Our starting design was an antibody Fv directed at a DUF504 domain-containing protein from Flavobacteriia. Every structure and binding outcome here came from computation, not experiment.

The target sequence: MSEISKVVKTQSVHDSVYDRAELVEKELIPAMKFPVEEVLLTEEERKQRARKIHRATSLGNLEKHKVHIVFEDNNGLKKTSTTIWAQTEKKIVLKGGNSIPVHRIWEVVI

The starting Fv: VH: QVQLQESGPGLVKPSETLSLTCTVSGFSVKRYDLHWVRQAPGKGLEWLGVIYRNGKTYYNTPFTSRLTISVDTSKNQFSLKLSSVTAADTAVYYCAREEMSSLDHWGQGTLVTVSS VL: EIVLTQSPDFQSVTPKEKVTITCRASQSVDSYLHWYQQKPDQSPKLLIKNAKKLESGIPSRFSGSGSGTDFTLTINSLEAEDAATYYCQQSVSAPDTFGQGTKLEIK

Predicted structure:
Amino acid sequence: MSEISKVVKTQSVHDSVYDRAELVEKELIPAMKFPVEEVLLTEEERKQRARKIHRATSLGNLEKHKVHIVFEDNNGLKKTSTTIWAQTEKKIVLKGGNSIPVHRIWEVVI
Amino acid sequence: QVQLQESGPGLVKPSETLSLTCTVSGFSVKRYDLHWVRQAPGKGLEWLGVIYRNGKTYYNTPFTSRLTISVDTSKNQFSLKLSSVTAADTAVYYCAREEMSSLDHWGQGTLVTVSS
Amino acid sequence: EIVLTQSPDFQSVTPKEKVTITCRASQSVDSYLHWYQQKPDQSPKLLIKNAKKLESGIPSRFSGSGSGTDFTLTINSLEAEDAATYYCQQSVSAPDTFGQGTKLEIK
């Protein structure tokens, strides 16, 4: 990427983190450790994440749609393919009962 | 310089399939959620459906049995097929890109008339 | 399905005046409400996203407010080029829906 392109043209958050994230099985999530820091820097990004979680949860409960959840533990970017069953204030609950803290979710790709 | 452009036949006979293609430039179709919206003459906007980045689709309820939205990443295009059309399907058809929740770029629209 | 009801359906307005258009949702859409402008024979153009954020390149006389179920688009000193139909749209609950539109004409 040219230096000017790096400064002016950035990949969307969806493209950059999704492509870099390692695909993992959701059953590995309970062994992961999640830092306290929020991964999304802007309020607009956090609102978009909340919207996508809401839509993904609705689709999962009605039609069992799988989504990709891009998240980051203390070892780096990961993604998992599963259904979101529910959302609490601080976490999402996946098919099978495992959970991911919302503040560590980069995006939900439906 | 994001651009979207609809193309396809402007006239379709009743009971046949309406087929449209949206050709895009300035972005990759595989990285965005992509929408179709239509507008009957003199009427408001009607949302038809979306194809998500992972290839899943969601169609508005009246169209679930007739509508297919698909993507061709090699041509950087996405498409709409609406089967068994009637005069009620006469409309201007728009393709649109979703960015951060809203439809930030739209094609110019193409009029499709359903008539014998 | 979330129904969006705009008011008024039509308004004839004088240049330089303040114009207010409302959009009421049948259920909460939080802040995921967007406003579009459509001039005759043109495609819709995004004006306001997420209730309040002005899209790049849109004149500052346009503003949006509201959350939950009640939303307002304001044009603060109407220009002749603002004659158009305005639509609200929600993007939180599928299917996505539009309001029925508000047509503004210039006296």

I'll mark heavy- and light-chain residues with H: and L: and leave target residues unprefixed, numbering sequentially along each chain.

The Fv sat against a positively charged target helix. There H:Asp33 paired with Lys52, H:Glu98 with Arg51 and Lys52, and L:Asp96 with Arg55, while H:Met100 and L:Tyr32 rested along the helix's earlier turns. CDR-H2 reached the target's C-terminal stretch, from Glu107 to Ile110, and H:Arg31 met Asp15 and Asp19 on another helix. This was our first baseline, the design to beat.

## Mutant 1: H:R53I

The replacement H:R53I, in CDR-H2, gave a far poorer predicted binder. The arginine had formed a salt bridge with Glu107, hydrogen-bonded to the backbone of His14 and leaned on Val109. With isoleucine, the Fv could not be placed reliably, probably because a short hydrocarbon supplies neither polar interaction.

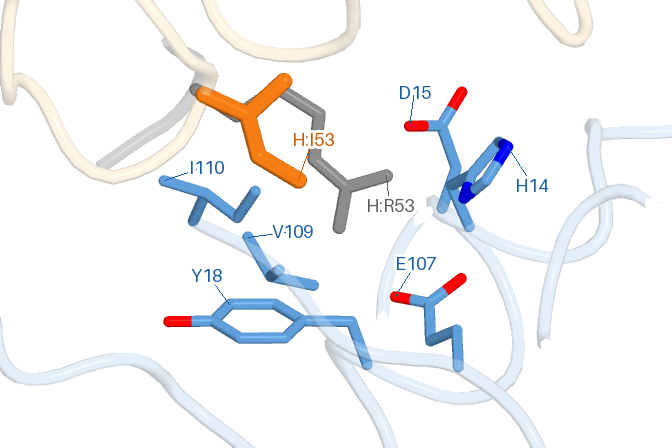
H:R53I is overlaid on the baseline pose near His14, Glu107 and Val109, with the old side chain gray, the new one orange and target residues blue. The close-ups each come from a single predicted structure, whose polar contacts are dashed; the text counts only contacts that most of the models share.

## Mutant 2: H:R53Y

At the same position, H:R53Y scored far below the baseline. Tyrosine offers bulk and a hydrogen-bonding hydroxyl, yet no dependable complex emerged. That suggested general polarity was no substitute for a positive charge facing Glu107.

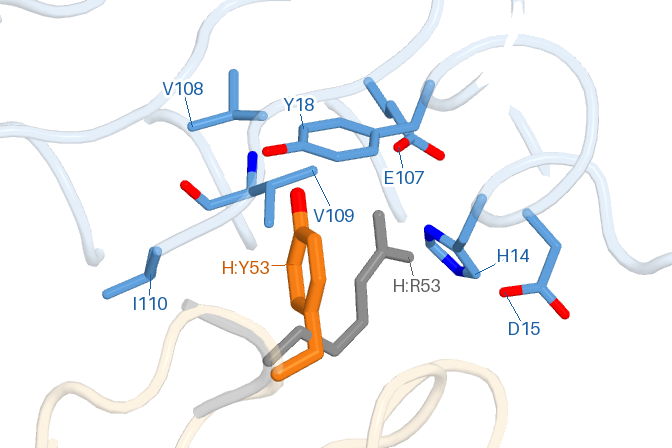
H:R53Y is overlaid on the baseline pose beside His14, Tyr18 and Glu107.

## Mutant 3: H:R53E

Predicted affinity fell steeply with H:R53E, and the binding geometry became uncertain. An acid now stood where arginine had paired with Glu107, plausibly turning attraction into repulsion. The starting design remained the baseline.

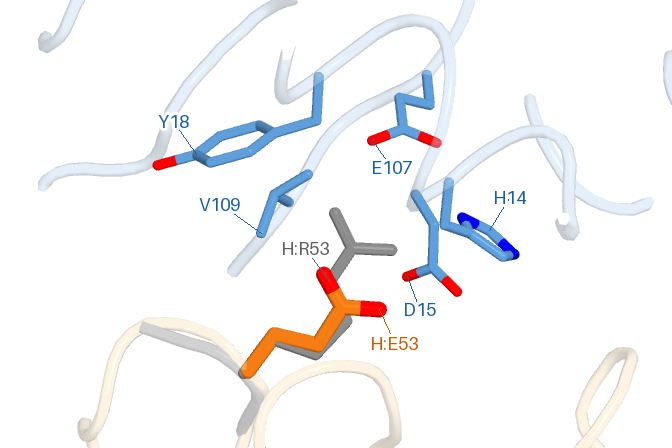
H:R53E is superimposed on the baseline pose near Asp15, Glu107 and Val109.

## Mutant 4: L:S31R

In CDR-L1, L:S31R was predicted to diminish binding greatly. The serine had only grazed Lys47, so there was little direct contact to lose, but the mutant had no trustworthy placement. A long, positive side chain may have been both crowded and repelled beside that lysine.

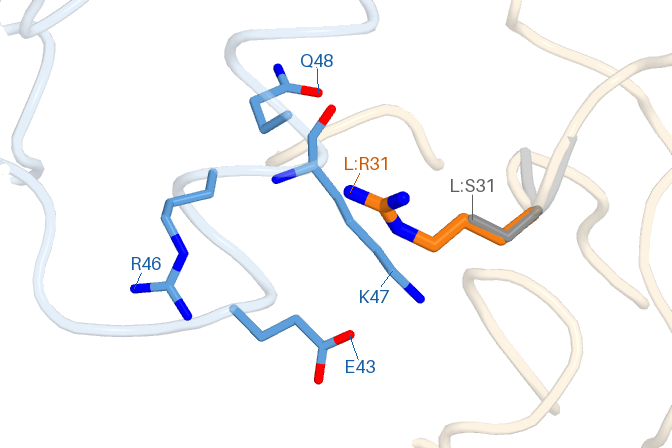
L:S31R is laid onto the baseline pose near Arg46, Lys47 and Gln48.

## Mutant 5: L:D96E

L:D96E, in CDR-L3, made a much poorer predicted binder. Aspartate had formed a salt bridge with Arg55. Glutamate kept the charge and added just one methylene, yet the model no longer settled on a complex. My inference is that this pairing depended on reach as well as charge.

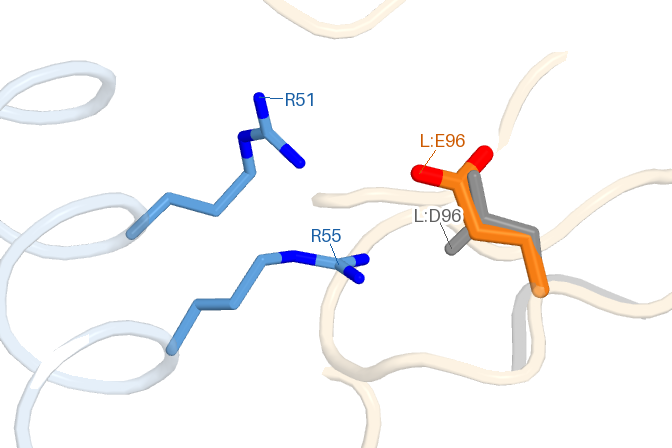
L:D96E is overlaid on the baseline pose with Arg51 and Arg55.

## Mutant 6: H:D33I

With H:D33I, in CDR-H1, predicted affinity fell sharply. The aspartate had been a salt-bridge partner for Lys52, and without it the Fv's position was unresolved. Isoleucine presumably presented a greasy surface where the lysine needed a countercharge.

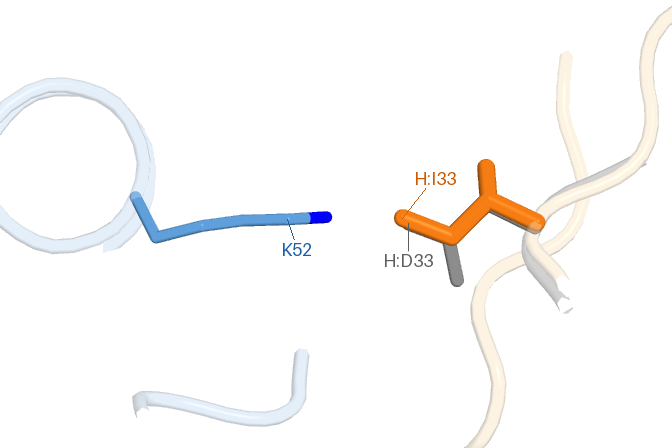
H:D33I is superimposed on the baseline pose next to Lys52.

## Mutant 7: H:Y52F

The CDR-H2 replacement H:Y52F scored far below the baseline, which was still the starting design. Tyrosine had lain against Arg55 and Ile110 and hydrogen-bonded to Arg55. Phenylalanine lacks only the hydroxyl, so the absence of a convincing pose pointed to that group and its hydrogen bond.

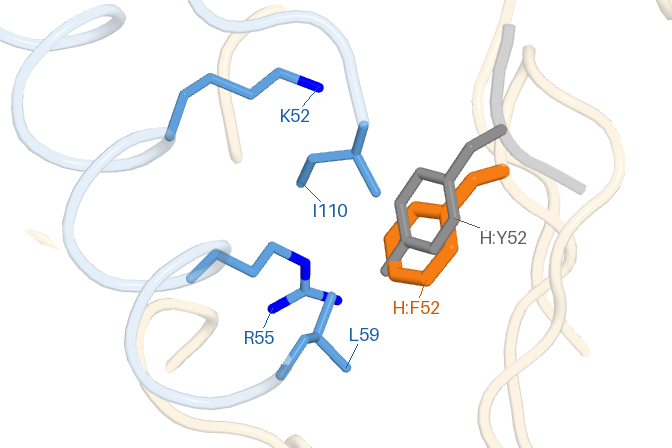
H:Y52F appears among Lys52, Arg55, Leu59 and Ile110.

## Mutant 8: L:A94E

In CDR-L3, L:A94E was predicted to boost binding greatly. Alanine had scarcely reached Arg55, whereas glutamate lay against it and formed a salt bridge. Another acid beside this basic helix likely improved the charge match.

The interface also adjusted elsewhere: H:Lys56 met Ile110, L:Ser31 hydrogen-bonded to Lys47 and L:Lys49 paired with Glu44, while H:Tyr52 stopped packing against Arg55. Some of the benefit may have come from this resettling. The mutant became the baseline.

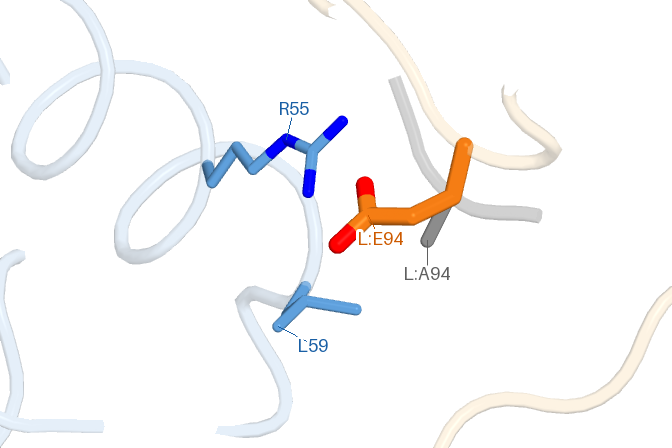
L:A94E is shown with Arg55 and Leu59.

## Mutant 9: H:R53L

On that new background, H:R53L gave a far poorer predicted binder. Arginine had contacted His14 and Val109 while pairing with Glu107. Leucine kept only the His14 contact, and the Fv shifted. Like isoleucine, tyrosine and glutamate, it lacked the positive charge, which seemed the simplest common explanation.

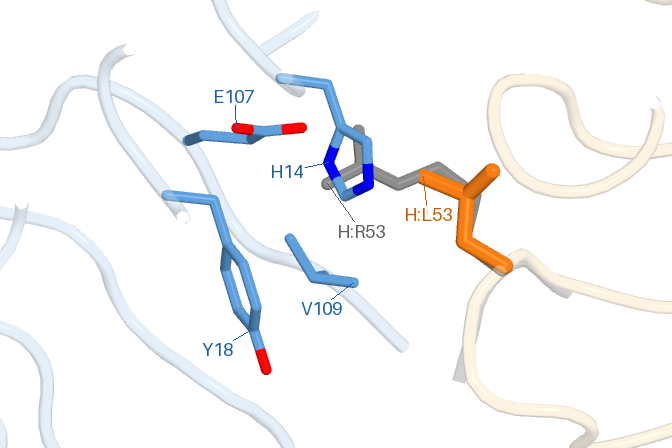
H:R53L is shown near His14, Tyr18, Glu107 and Val109.

## Mutant 10: H:G26S

H:G26S, in CDR-H1, left predicted affinity about where it was. Neither glycine nor serine made lasting contact with the target, and the loop apparently had room for a small side chain. The replacement was not kept.

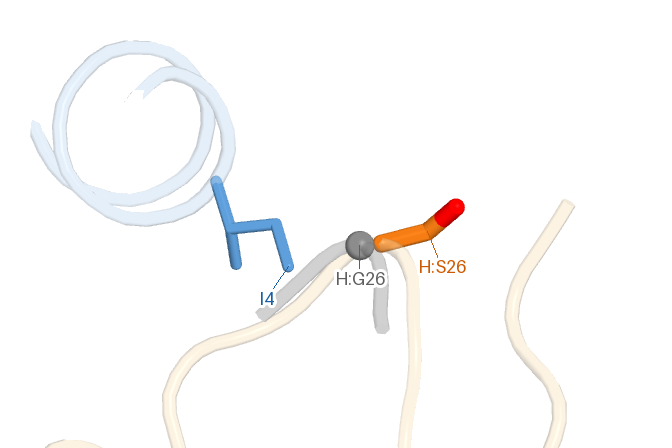
H:G26S is drawn with the target's Ile4.

## Mutant 11: H:F27H

Next door, H:F27H scored about level with the baseline. Phenylalanine had no persistent target contact, and histidine merely brushed Gln11. Elsewhere, H:Glu98 regained a salt bridge with Lys52; the contacts did not explain why that brought no benefit. Phenylalanine stayed.

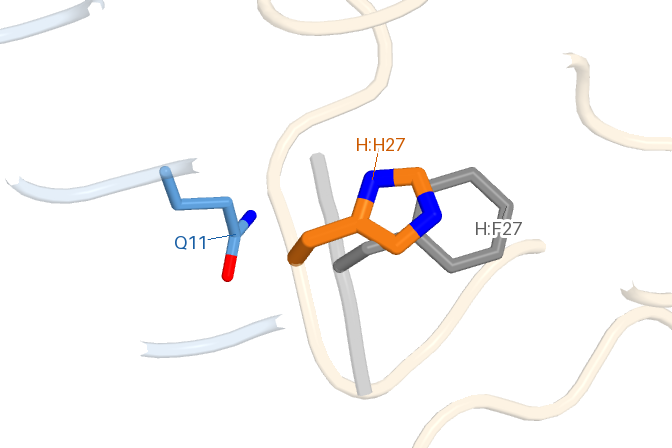
H:F27H is drawn with the target's Gln11.

## Mutant 12: H:N54Q

Predicted affinity rose with H:N54Q, in CDR-H2. Asparagine had rested on Ile110, with a hydrogen bond between their backbones. Glutamine preserved both interactions, added packing against His68 and Val109, and hydrogen-bonded to His68 and the backbone of Val109.

The extra methylene probably brought the amide within reach of these strand residues. Recall that the same lengthening had been costly at L:Asp96, so the value of reach depended on the site. This mutant, also carrying L:A94E, became the baseline.

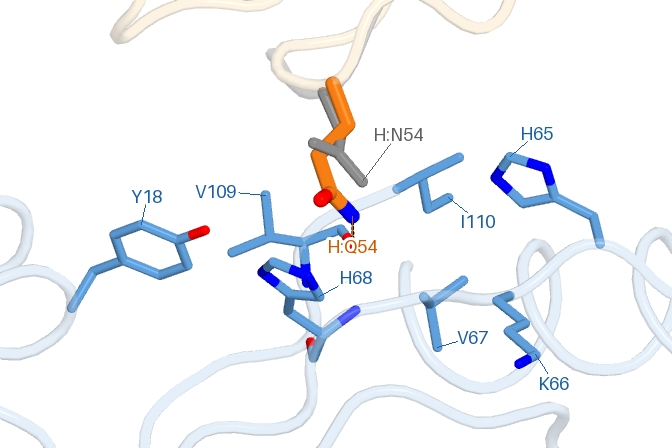
H:N54Q appears with His68, Val109, Ile110 and neighbouring target residues.

## Mutant 13: H:Y52R

H:Y52R was predicted to diminish binding severely. The baseline's tyrosine hydrogen-bonded to Arg55 and packed against Ile110, whereas arginine yielded no reliable arrangement. Repulsion from Arg55 may have contributed. Taken with the phenylalanine result, this suggested a need for a hydrogen-bond acceptor, which neither substitute's side chain offered.

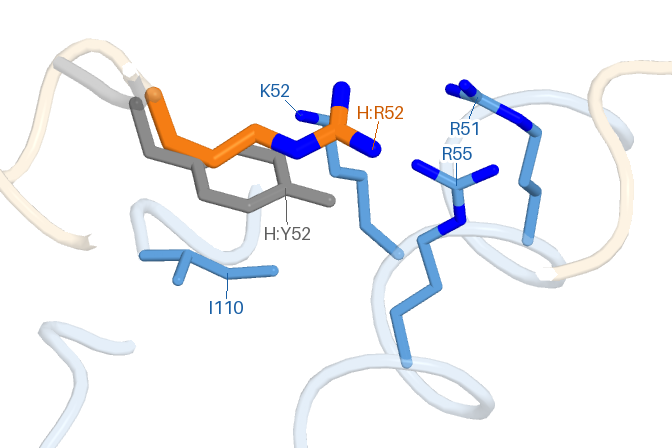
H:Y52R is overlaid on the baseline pose among Arg51, Lys52, Arg55 and Ile110.

## Mutant 14: L:V92L

The CDR-L3 replacement L:V92L scored above the baseline. Valine had only skimmed His54 and Arg55. Leucine settled against His54, and its backbone hydrogen-bonded to Arg55. Because leucine is longer and branches farther from the main chain, it may have reached the histidine ring while letting the loop adjust. It was carried into the baseline.

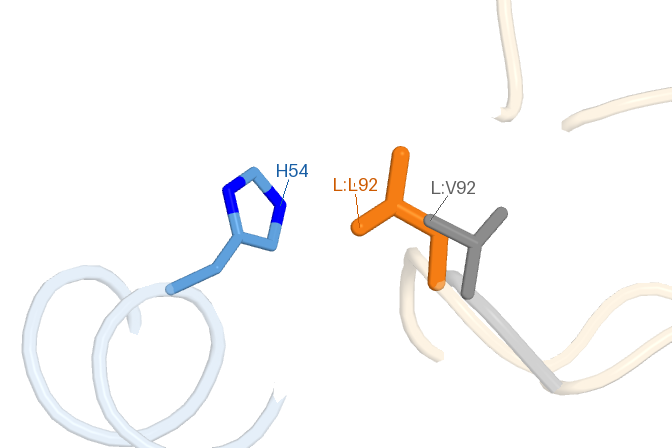
L:V92L is shown beside the target's His54.

## Mutant 15: H:K56Y

With H:K56Y, in CDR-H2, predicted affinity was essentially unchanged. Lysine had lain against Leu59, His65 and Ile110 and formed a salt bridge with Glu63. Tyrosine covered the same residues and hydrogen-bonded to Glu63 instead. That looked like an even trade, and lysine was retained.

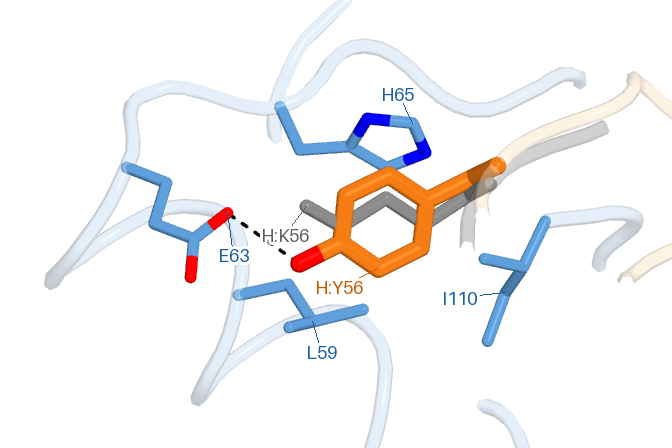
H:K56Y appears among Leu59, Glu63, His65 and Ile110.

## The resulting design

The best design overall combined L:A94E, H:N54Q and L:V92L. It was a far better predicted binder than the start, with a confidently modelled interface.

Its sequence: VH: QVQLQESGPGLVKPSETLSLTCTVSGFSVKRYDLHWVRQAPGKGLEWLGVIYRQGKTYYNTPFTSRLTISVDTSKNQFSLKLSSVTAADTAVYYCAREEMSSLDHWGQGTLVTVSS VL: EIVLTQSPDFQSVTPKEKVTITCRASQSVDSYLHWYQQKPDQSPKLLIKNAKKLESGIPSRFSGSGSGTDFTLTINSLEAEDAATYYCQQSLSEPDTFGQGTKLEIK

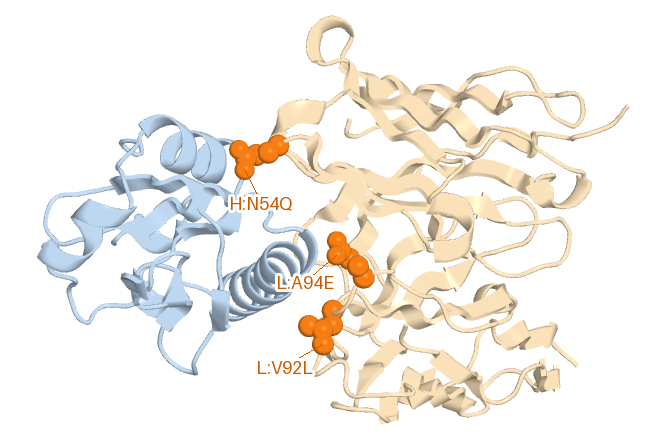
The whole final complex is shown with the target pale blue, the binder pale orange and side chains that differ from the start as orange spheres.

So what did this target want? Along its basic helix, the predictions favored acids of suitable length: H:Asp33 facing Lys52, and L:Asp96 and L:Glu94 around Arg55, joined by the hydroxyl of H:Tyr52. In the final model L:Glu94 packed against Arg55 without the salt bridge, so its value may not have rested on that bond alone. H:Glu98, H:Met100 and L:Tyr32 also lined this helix, but were never varied.

Toward the C-terminus, the predictions favored arginine at H:53, opposite Glu107, and the longer amide of H:Gln54 for His68 and Val109. Similar added reach suited L:Leu92 against His54. Position H:56 accepted lysine or tyrosine, each offering a packing surface and a polar tip, while the peripheral replacements at H:26 and H:27 made little difference.

The changes to avoid, by these predictions, were removing the charge at H:33 or H:53, losing the tyrosine hydroxyl at H:52, lengthening L:Asp96, and placing arginine at L:31 or H:52, next to the target's own positive charges.